The target is an acyl-CoA dehydrogenase/oxidase C-terminal domain-containing protein from Streptomyces, and the sequence used here may be a single domain of it. Its site is a largely helical surface, flanked by loops and strands, where leucines and prolines lie among charged side chains. The binder is a 94-residue minibinder.

Target sequence: MTSESEHQPTGSGHLASHRRIDEVARTYGARQAFEELYRAYPEGTLLRNPAGHAVVPSGRLPGADDLLPEPLRGCGLVIVRDPSAPQPAWPADTLVRLRLGLSRALLDACLTYLGQRTVHGAPLLHQQLIGGALADAVTEQTEIESVLMAPSNGPDALGDLHRQISTVDRGLLRLLGAFGFTAEGPGRTALLSELIADVYGCHHQAEQEGVQ

Starting binder sequence: MSDNDISFGGYRLRNAEDIKEYIKKRIEKNSMSFVSLAFLLEQIDDEDFKEEAIKAYVEKLDIDDIEDEDVREEIKYLLGEKAYELVLEKLEEQ

Predicted complex (target, then binder):
């Protein structure tokens, strides 16, 4: 009949790391986000999908074949396959949060780039169509965050959030043009983010859209 | 039998035939990125299918998107020279 406000001596857990993953992705990028994600698990853990594919920081599995398409290699991540590896439990929304962070980094890059470029003395950021596209991206990212704050999300809802992130990112990439695909631009990371979503797809409660 | 087993796009694709069918459906729906296409094509060993898939994919591309040289260069980079040639042919026919 006493209620202790605290009943477990846990000051840090993967929930705390889980909440930081979007901040790490936004600030430090995809490689560092995956390094942070993997710190929550023992050495040798492979966060794999049902068929055995996993995205891992490069160097974690020396000698493994890297399945990442060659033009995307060098990003600090690799895709490997080990269908025999044990599969640890991890929060189902972790990759949505990571990808939201990458999407916010892409928006940050758009704002910086477009705010610094001018046409006839006015920043590109001030053009009506560009401003509208950026506002739409902010709205979509905010909606995604709001859904993630809700108490539960099933696999179909998480799959929808992944698709929504990819749509937002494609829109932002079009605003960046050639800058997005320079060595220093965010474009290849955004394309990698979309591939990660396909590798870790989260919905299969029912037959996919082939019925009817 | 199941040497091309992959989970992708929320589906379990158990062999090369499943992967090919998935690719065809996604191209027909115009719902697959060239990055995902490149990844999936690397998983199968059927050059005739790869050529047909790239051709079908290019046919679905939006002209406004491929008028951008950077988009064309990324397609060349990820899908190769034949894809780039098809994109240029599409531009010339428009």
């Amino acid at each position: 009949m006493t209620s202790e406000s605290e009943h477990q001596p846990t000051g840090s857990g993967h929930l705390a790391s889980h909440r930081r993953i979007d901040e790490v992705a936004r600030t430090y990028g995809a490689r560092q986000a995956f390094e942070e994600l993997y710190r929550a698990y023992p050495e040798g853990t492979l966060l794999r999908n049902p068929a055995g594919h996993a995205v891992v920081p490069s160097g974690r599995l020396p000698g493994a074949d890297d399945l990442l398409p060659e033009p995307l290699r060098g990003c600090g991540l690799v895709i490997v396959r080990d269908p025999s590896a044990p599969q640890p439990a991890w929060p189902a929304d972790t990759l949505v949060r990571l990808r939201l962070g990458l999407s916010r980094a892409l928006l940050d890059a758009c704002l910086t780039y477009l705010g610094q470029r001018t046409v006839h003395g006015a920043p590109l950021l001030h053009q009506q169509l560009i401003g509208g596209a950026l506002a739409d991206a902010v709205t979509e990212q905010t909606e995604i965050e709001s859904v993630l704050m809700a108490p539960s999300n099933g696999p179909d809802a998480l799959g929808d959030l992944h698709r929504q992130i990819s749509t937002v990112d494609r829109g932002l990439l079009r605003l960046l043009g050639a800058f997005g695909f320079t060595a220093e631009g965010p474009g290849r990371t955004a394309l990698l983010s979309e591939l990660i979503a396909d590798v870790y797809g989260c919905h299969h409660q029912a037959e996919q859209e082939g019925v009817q | 039998m199941s040497d091309n087993d992959i989970s992708f796009g929320g589906y379990r694709l158990r062999n090369a035939e499943d992967i090919k069918e998935y690719i065809k459906k996604r191209i027909e729906k115009n719902s697959m990125s060239f990055v995902s296409l490149a990844f999936l094509l690397e998983q199968i060993d059927d050059e005739d299918f790869k050529e047909e898939a790239i051709k079908a994919y290019v046919e679905k591309l939006d002209i406004d998107d491929i008028e951008d040289e950077d988009v064309r260069e990324e397609i060349k980079y990820l899908l190769g020279e034949k894809a780039y040639e098809l994109v240029l042919e599409k531009l010339e026919e428009q």

All structures and binding outcomes described here are computed predictions, and none has been measured.

At the start, the binder's N-terminal loop runs along target N49, A51, H53, R81 and D198. Its second helix rests V35 and F39 on a nonpolar patch that includes target L67, L72, I79, L191 and L195, while its fourth and fifth helices reach target P71, R174, A178, F181 and R188. Each variant is made from, and compared with, the best design so far, called the reference. Substitutions are always in the binder.

The first variant is D70S, in the fifth helix, where the aspartate lies against target A178. It is predicted to improve binding greatly and becomes the reference. The serine settles against target R174 and G177. A glycine lets a neighboring helix come close, so a small, neutral side chain probably fits here better than a carboxylate that is costly to strip of water.

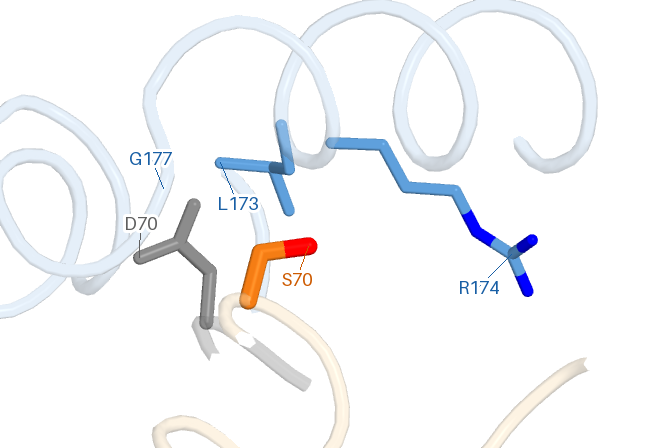
D70S beside target L173, R174 and G177, with the old binder laid onto the new pose; close-ups show the old side chain in gray, the new one in orange and target residues in blue. Each close-up shows one of several predicted models, with close polar atoms joined by dashes; the text follows the consensus of the predictions, so the two can differ.

L78M changes a fifth-helix leucine that touches target L191 in the reference. The variant ranks lower and is dropped. Methionine keeps that contact and also reaches target P69, P71 and L72, so a lack of contact does not explain the result. The branched, less flexible leucine may simply be easier to hold in place.

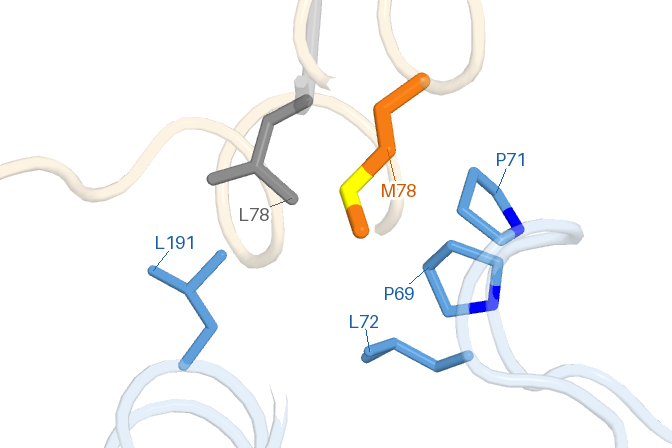
L78M with target P69, P71, L72 and L191.

In the N-terminal loop, S7V replaces a serine that lies against target N49, bonds to it through the binder's backbone, and hydrogen-bonds to the backbone of target A51. This substitution is expected to hurt, and the serine stays. Valine is left with a nonpolar contact to target P50. It has no hydroxyl, and the lost hydrogen bonds likely outweigh what it gains.

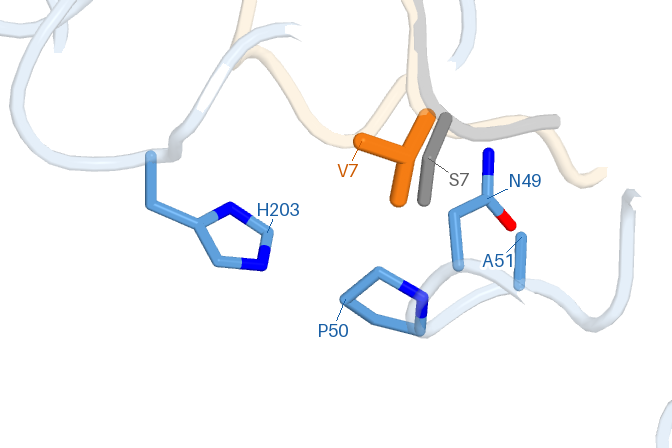
S7V with target N49, P50, A51 and H203.

V35W enlarges a second-helix residue that sits on target L191, E194 and L195. It scores far below the reference and is set aside. Tryptophan retains target L191 but trades the other partners for L72, R188 and L192. Despite new polar contacts elsewhere, binder F39 leaves target P69 and binder D65 loses its salt bridge to target R174. The indole seems too bulky for the valine's place, disturbing how the helices sit.

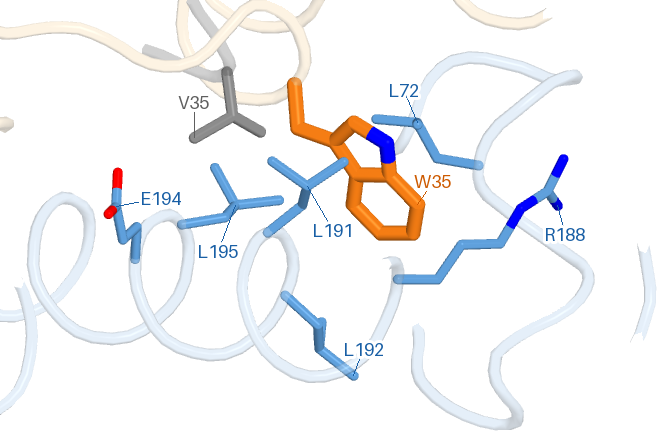
V35W with target L72, R188, L191, L192, E194 and L195.

Further along that helix, E42H replaces a glutamate that only grazes target L67 and P69. The variant ranks higher and takes over as the reference. Histidine rests on target P69, which binder F39 gives up, while binder Q43 gains a hydrogen bond to the backbone of target L67 and binder L78 meets target L72. A largely neutral ring plausibly suits the proline better than a carboxylate does.

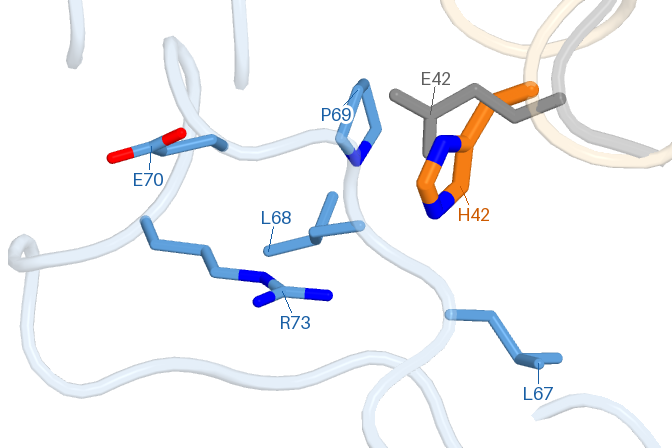
E42H with target L67, L68, P69, E70 and R73.

N4E and Y77F come together. The loop asparagine has no lasting target contact, while the fifth-helix tyrosine lies against target P71, F181 and L191 and hydrogen-bonds to the P71 backbone. The pair is predicted to improve binding, and both are carried forward. Binder E4 finds no stable partner, and F77 keeps the ring contacts while adding target R188.

The pose also shifts: binder S7 now bonds to the backbone of target D198, and the backbone of binder R14 engages target R81 as binder D3 and D5 let go of it. The tyrosine's hydrogen bond appears dispensable, but the gain cannot be assigned to either substitution alone.

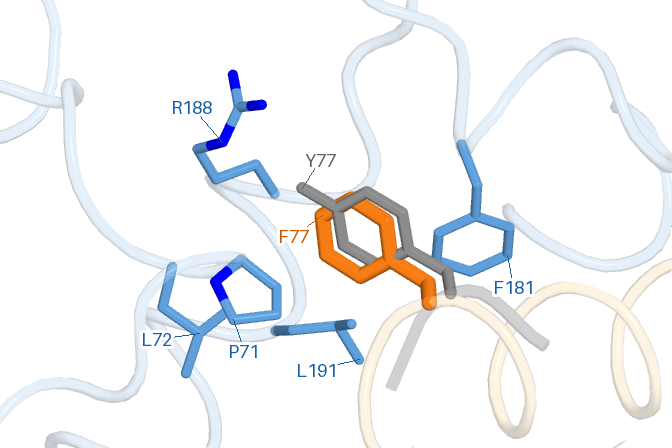
Y77F with target P71, L72, F181, R188 and L191.

R26K exchanges basic residues in the first helix, where the arginine makes no persistent contact with the target. The predicted effect is negligible, so the reference stands. Lysine preserves the charge and likewise stays off the interface. Binder L78 moves from target L191 to P71, apparently at little cost.

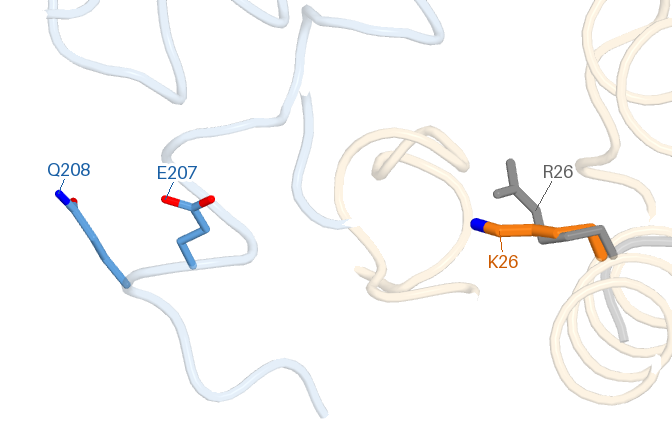
R26K with target E207 and Q208.

E74D shortens a fifth-helix glutamate that lies across target F181 and L191. This is predicted to impair binding, and glutamate is retained. Aspartate reaches only F181, and nearby binder S70 and E73 lose touch with target G177 and A178, respectively. Since the charge is unchanged, the extra methylene probably matters, providing both reach and a little nonpolar surface.

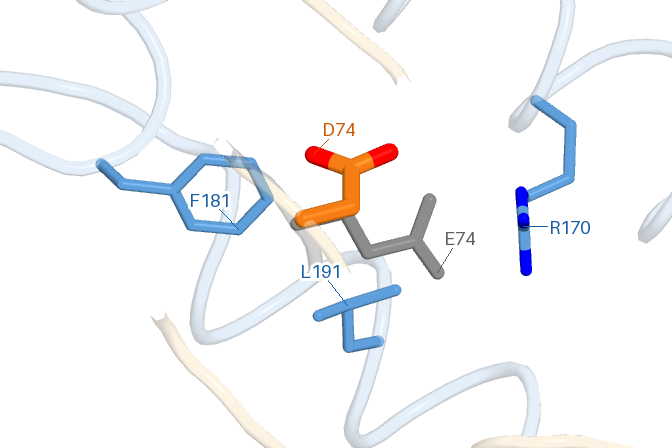
E74D with target R170, F181 and L191.

F8Y adds a hydroxyl to the loop phenylalanine that nestles against target L195, D198 and V199. The variant ranks far lower and is discarded. The pose shifts, the ring leaves target L195, and binder S7 and G9 both lose their hydrogen bonds to the backbone of target D198. The likely cause is that this spot cannot accommodate a polar tip, and moving the ring pulls its neighbors out of register.

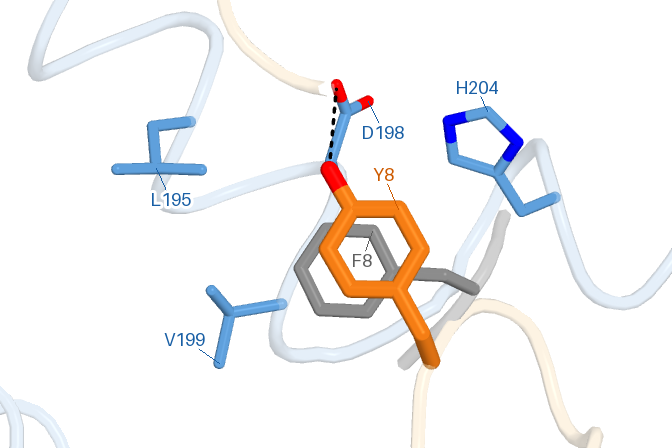
F8Y with target L195, D198, V199 and H204.

S70D restores the original aspartate in place of the serine touching target R174 and G177. It scores below the reference, which keeps its serine. In a shifted pose, the aspartate only brushes those residues. Binder D65 loses its salt bridge to target R174, and binder D68 and E73 come away from target R174 and A178, respectively. This agrees with the earlier comparison: even beside an arginine, the position seems to prefer a small, uncharged side chain.

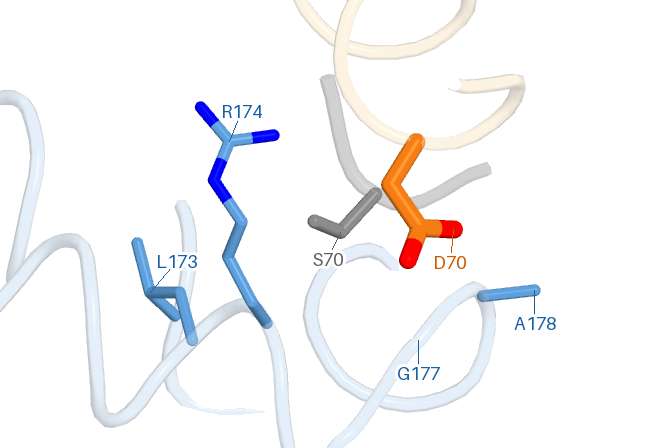
S70D with target L173, R174, G177 and A178.

S31V alters a loop serine just before the second helix that has no regular target partner. It ranks level with the reference and is not adopted. Valine finds no partner either, so its added nonpolar surface presumably has nothing to work against.

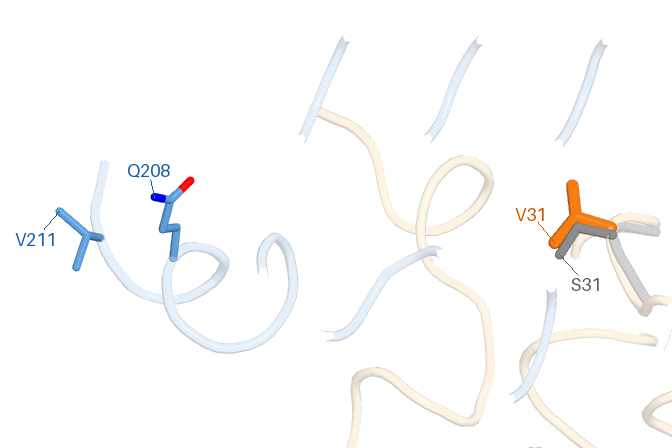
S31V with target Q208 and V211.

R14S trims a loop arginine whose backbone hydrogen-bonds to target R81. Predicted binding is essentially unchanged, and the arginine remains. Serine makes the same bond, as might be expected of an interaction that uses the main chain.

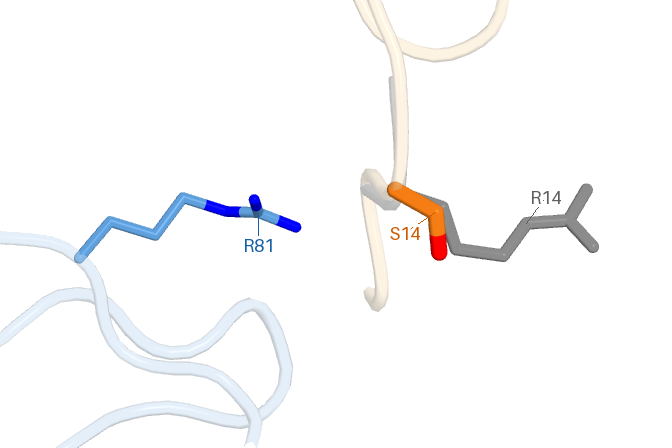
R14S with target R81.

The next variant combines L13K and F39N. The loop leucine lightly brushes target A51 and R81, while the second-helix phenylalanine sits among target H53, L67, I79 and L195. The combination is expected to hurt severely and is not kept. No reliable pose emerges, so new contacts cannot be described. Putting a small amide where a ring fills a nonpolar patch is a plausible cause, but the lysine could also contribute, and neither substitution is tested alone.

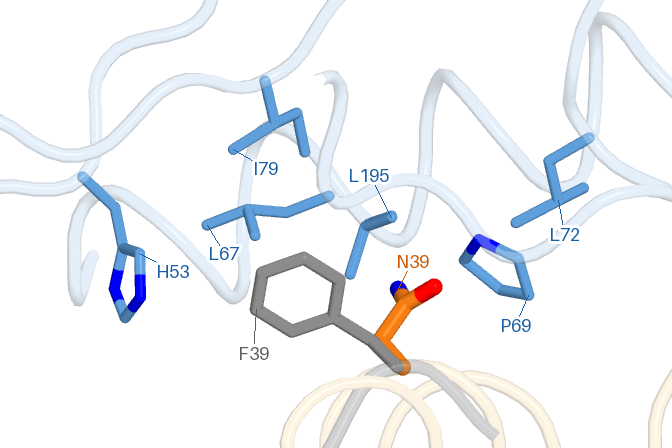
F39N with target H53, L67, P69, L72, I79 and L195, the variant laid onto the earlier design's pose.

E4F puts an aromatic ring near the N-terminus, in place of a glutamate with no sustained target contact. The variant ranks lower, so glutamate stays. Phenylalanine also lacks a partner, yet the pose shifts: binder S7 moves from target D198 back to N49, and binder R14 releases target R81. Direct contacts at position 4 explain none of this, though the residue may influence how the loop lies.

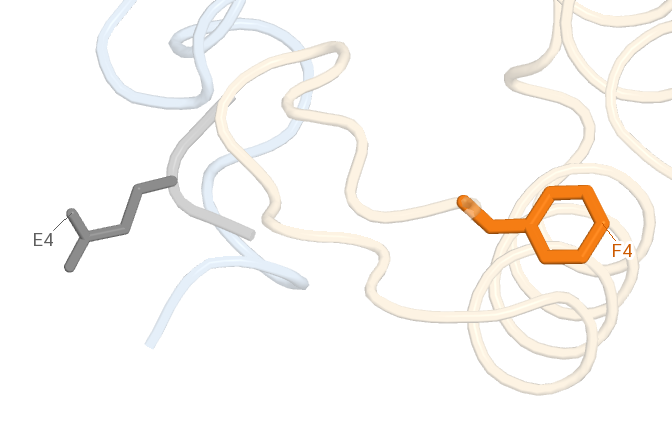
E4F with the old binder laid onto the new pose and no target residue close enough to be drawn.

F77I replaces the fifth-helix ring that touches target P71, F181, R188 and L191. The prediction is that it impairs binding, and phenylalanine is kept. Isoleucine holds P71 and F181 but falls short of R188 and L191. Being nonpolar is apparently not enough here, as spanning these residues seems to take the length and flat face of a ring.

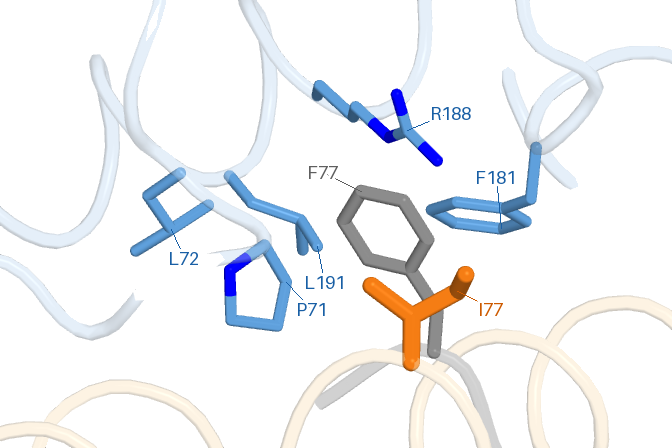
F77I with target P71, L72, F181, R188 and L191.

D68E lengthens a loop aspartate that lies against target R174 and forms a salt bridge with it. It scores about the same as the reference, which is left as it is. Glutamate still touches the arginine but no longer makes the bridge. That bridge may add little, perhaps because binder D65 also pairs with this arginine.

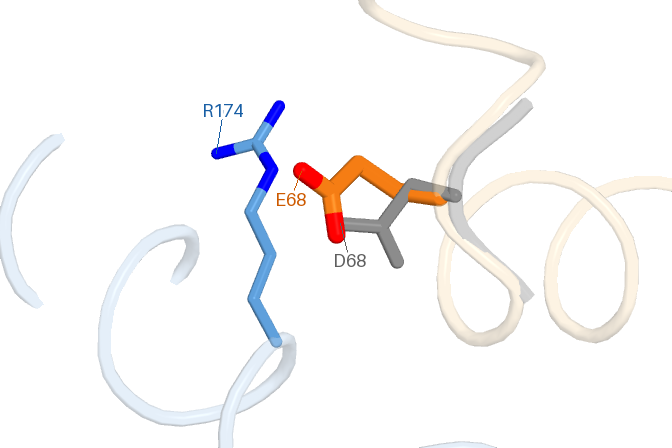
D68E with target R174.

D5E and G9H both fall in the N-terminal loop. The aspartate skims target H203 and H204, and the glycine forms a main-chain hydrogen bond with the backbone of target D198. Together they are expected to hurt, and neither is kept. Binder E5 has no lasting contact, while H9 touches target D198 and G201 and bonds to the D198 backbone. The pose shifts, however, taking binder S7 off target D198 and binder F8 off target L195. A side chain at position 9 may crowd the loop, although its effect cannot be separated from that of D5E.

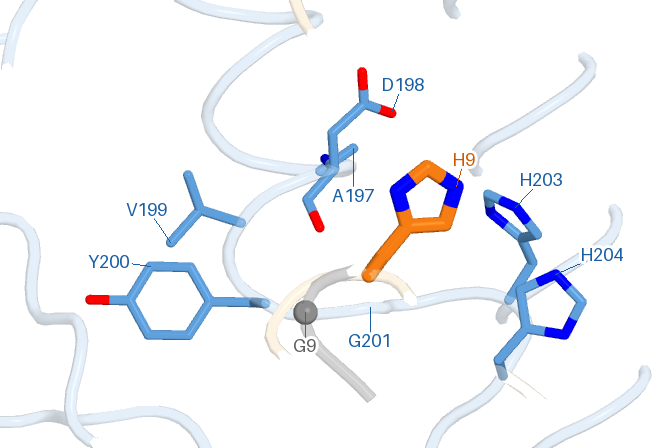
G9H with target A197, D198, V199, Y200, G201, H203 and H204.

The best design overall carries N4E, E42H, D70S and Y77F. It ranks far above the starting binder, and its interface is predicted with confidence.

Final binder sequence: MSDEDISFGGYRLRNAEDIKEYIKKRIEKNSMSFVSLAFLLHQIDDEDFKEEAIKAYVEKLDIDDIEDESVREEIKFLLGEKAYELVLEKLEEQ

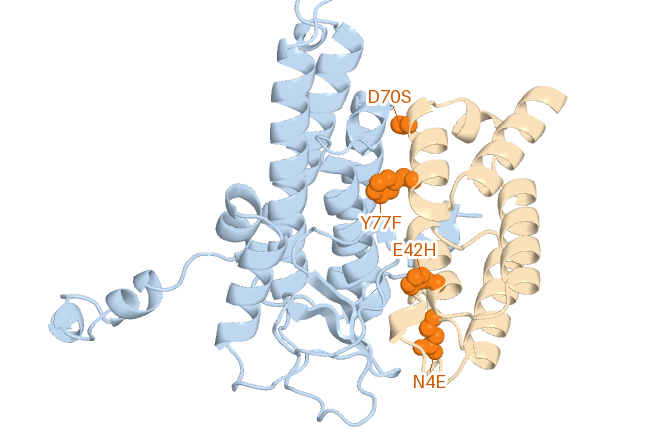
The whole final complex, with the target in pale blue, the binder in pale orange and the side chains that differ from the start as orange spheres.

The predictions favor a binder that covers the nonpolar surface around target L191 and L195 with closely fitted side chains: phenylalanine at binder position 8, compact valine at 35, an aromatic ring at 77 and leucine at 78. Binder F39 belongs to this group by its contacts, though its contribution is not isolated. Around that core, they favor histidine at 42 against target P69, a small neutral residue at 70 against target R174 and G177, and glutamate at 74 to reach across target F181 and L191. Target D198 is the modelled polar hub, bonding to binder S7 and G9 through its backbone and also to binder S33 and S36. Binder positions 14, 26, 31 and 68 tolerate the substitutions tried, whereas position 4 appears to matter even without a steady contact.

The changes predicted to weaken binding, and so best avoided, are a hydroxyl on the ring at 8, a bulky residue at 35, aspartate at 70, shorter side chains at 74 or 77, methionine at 78, valine at 7 and phenylalanine at 4.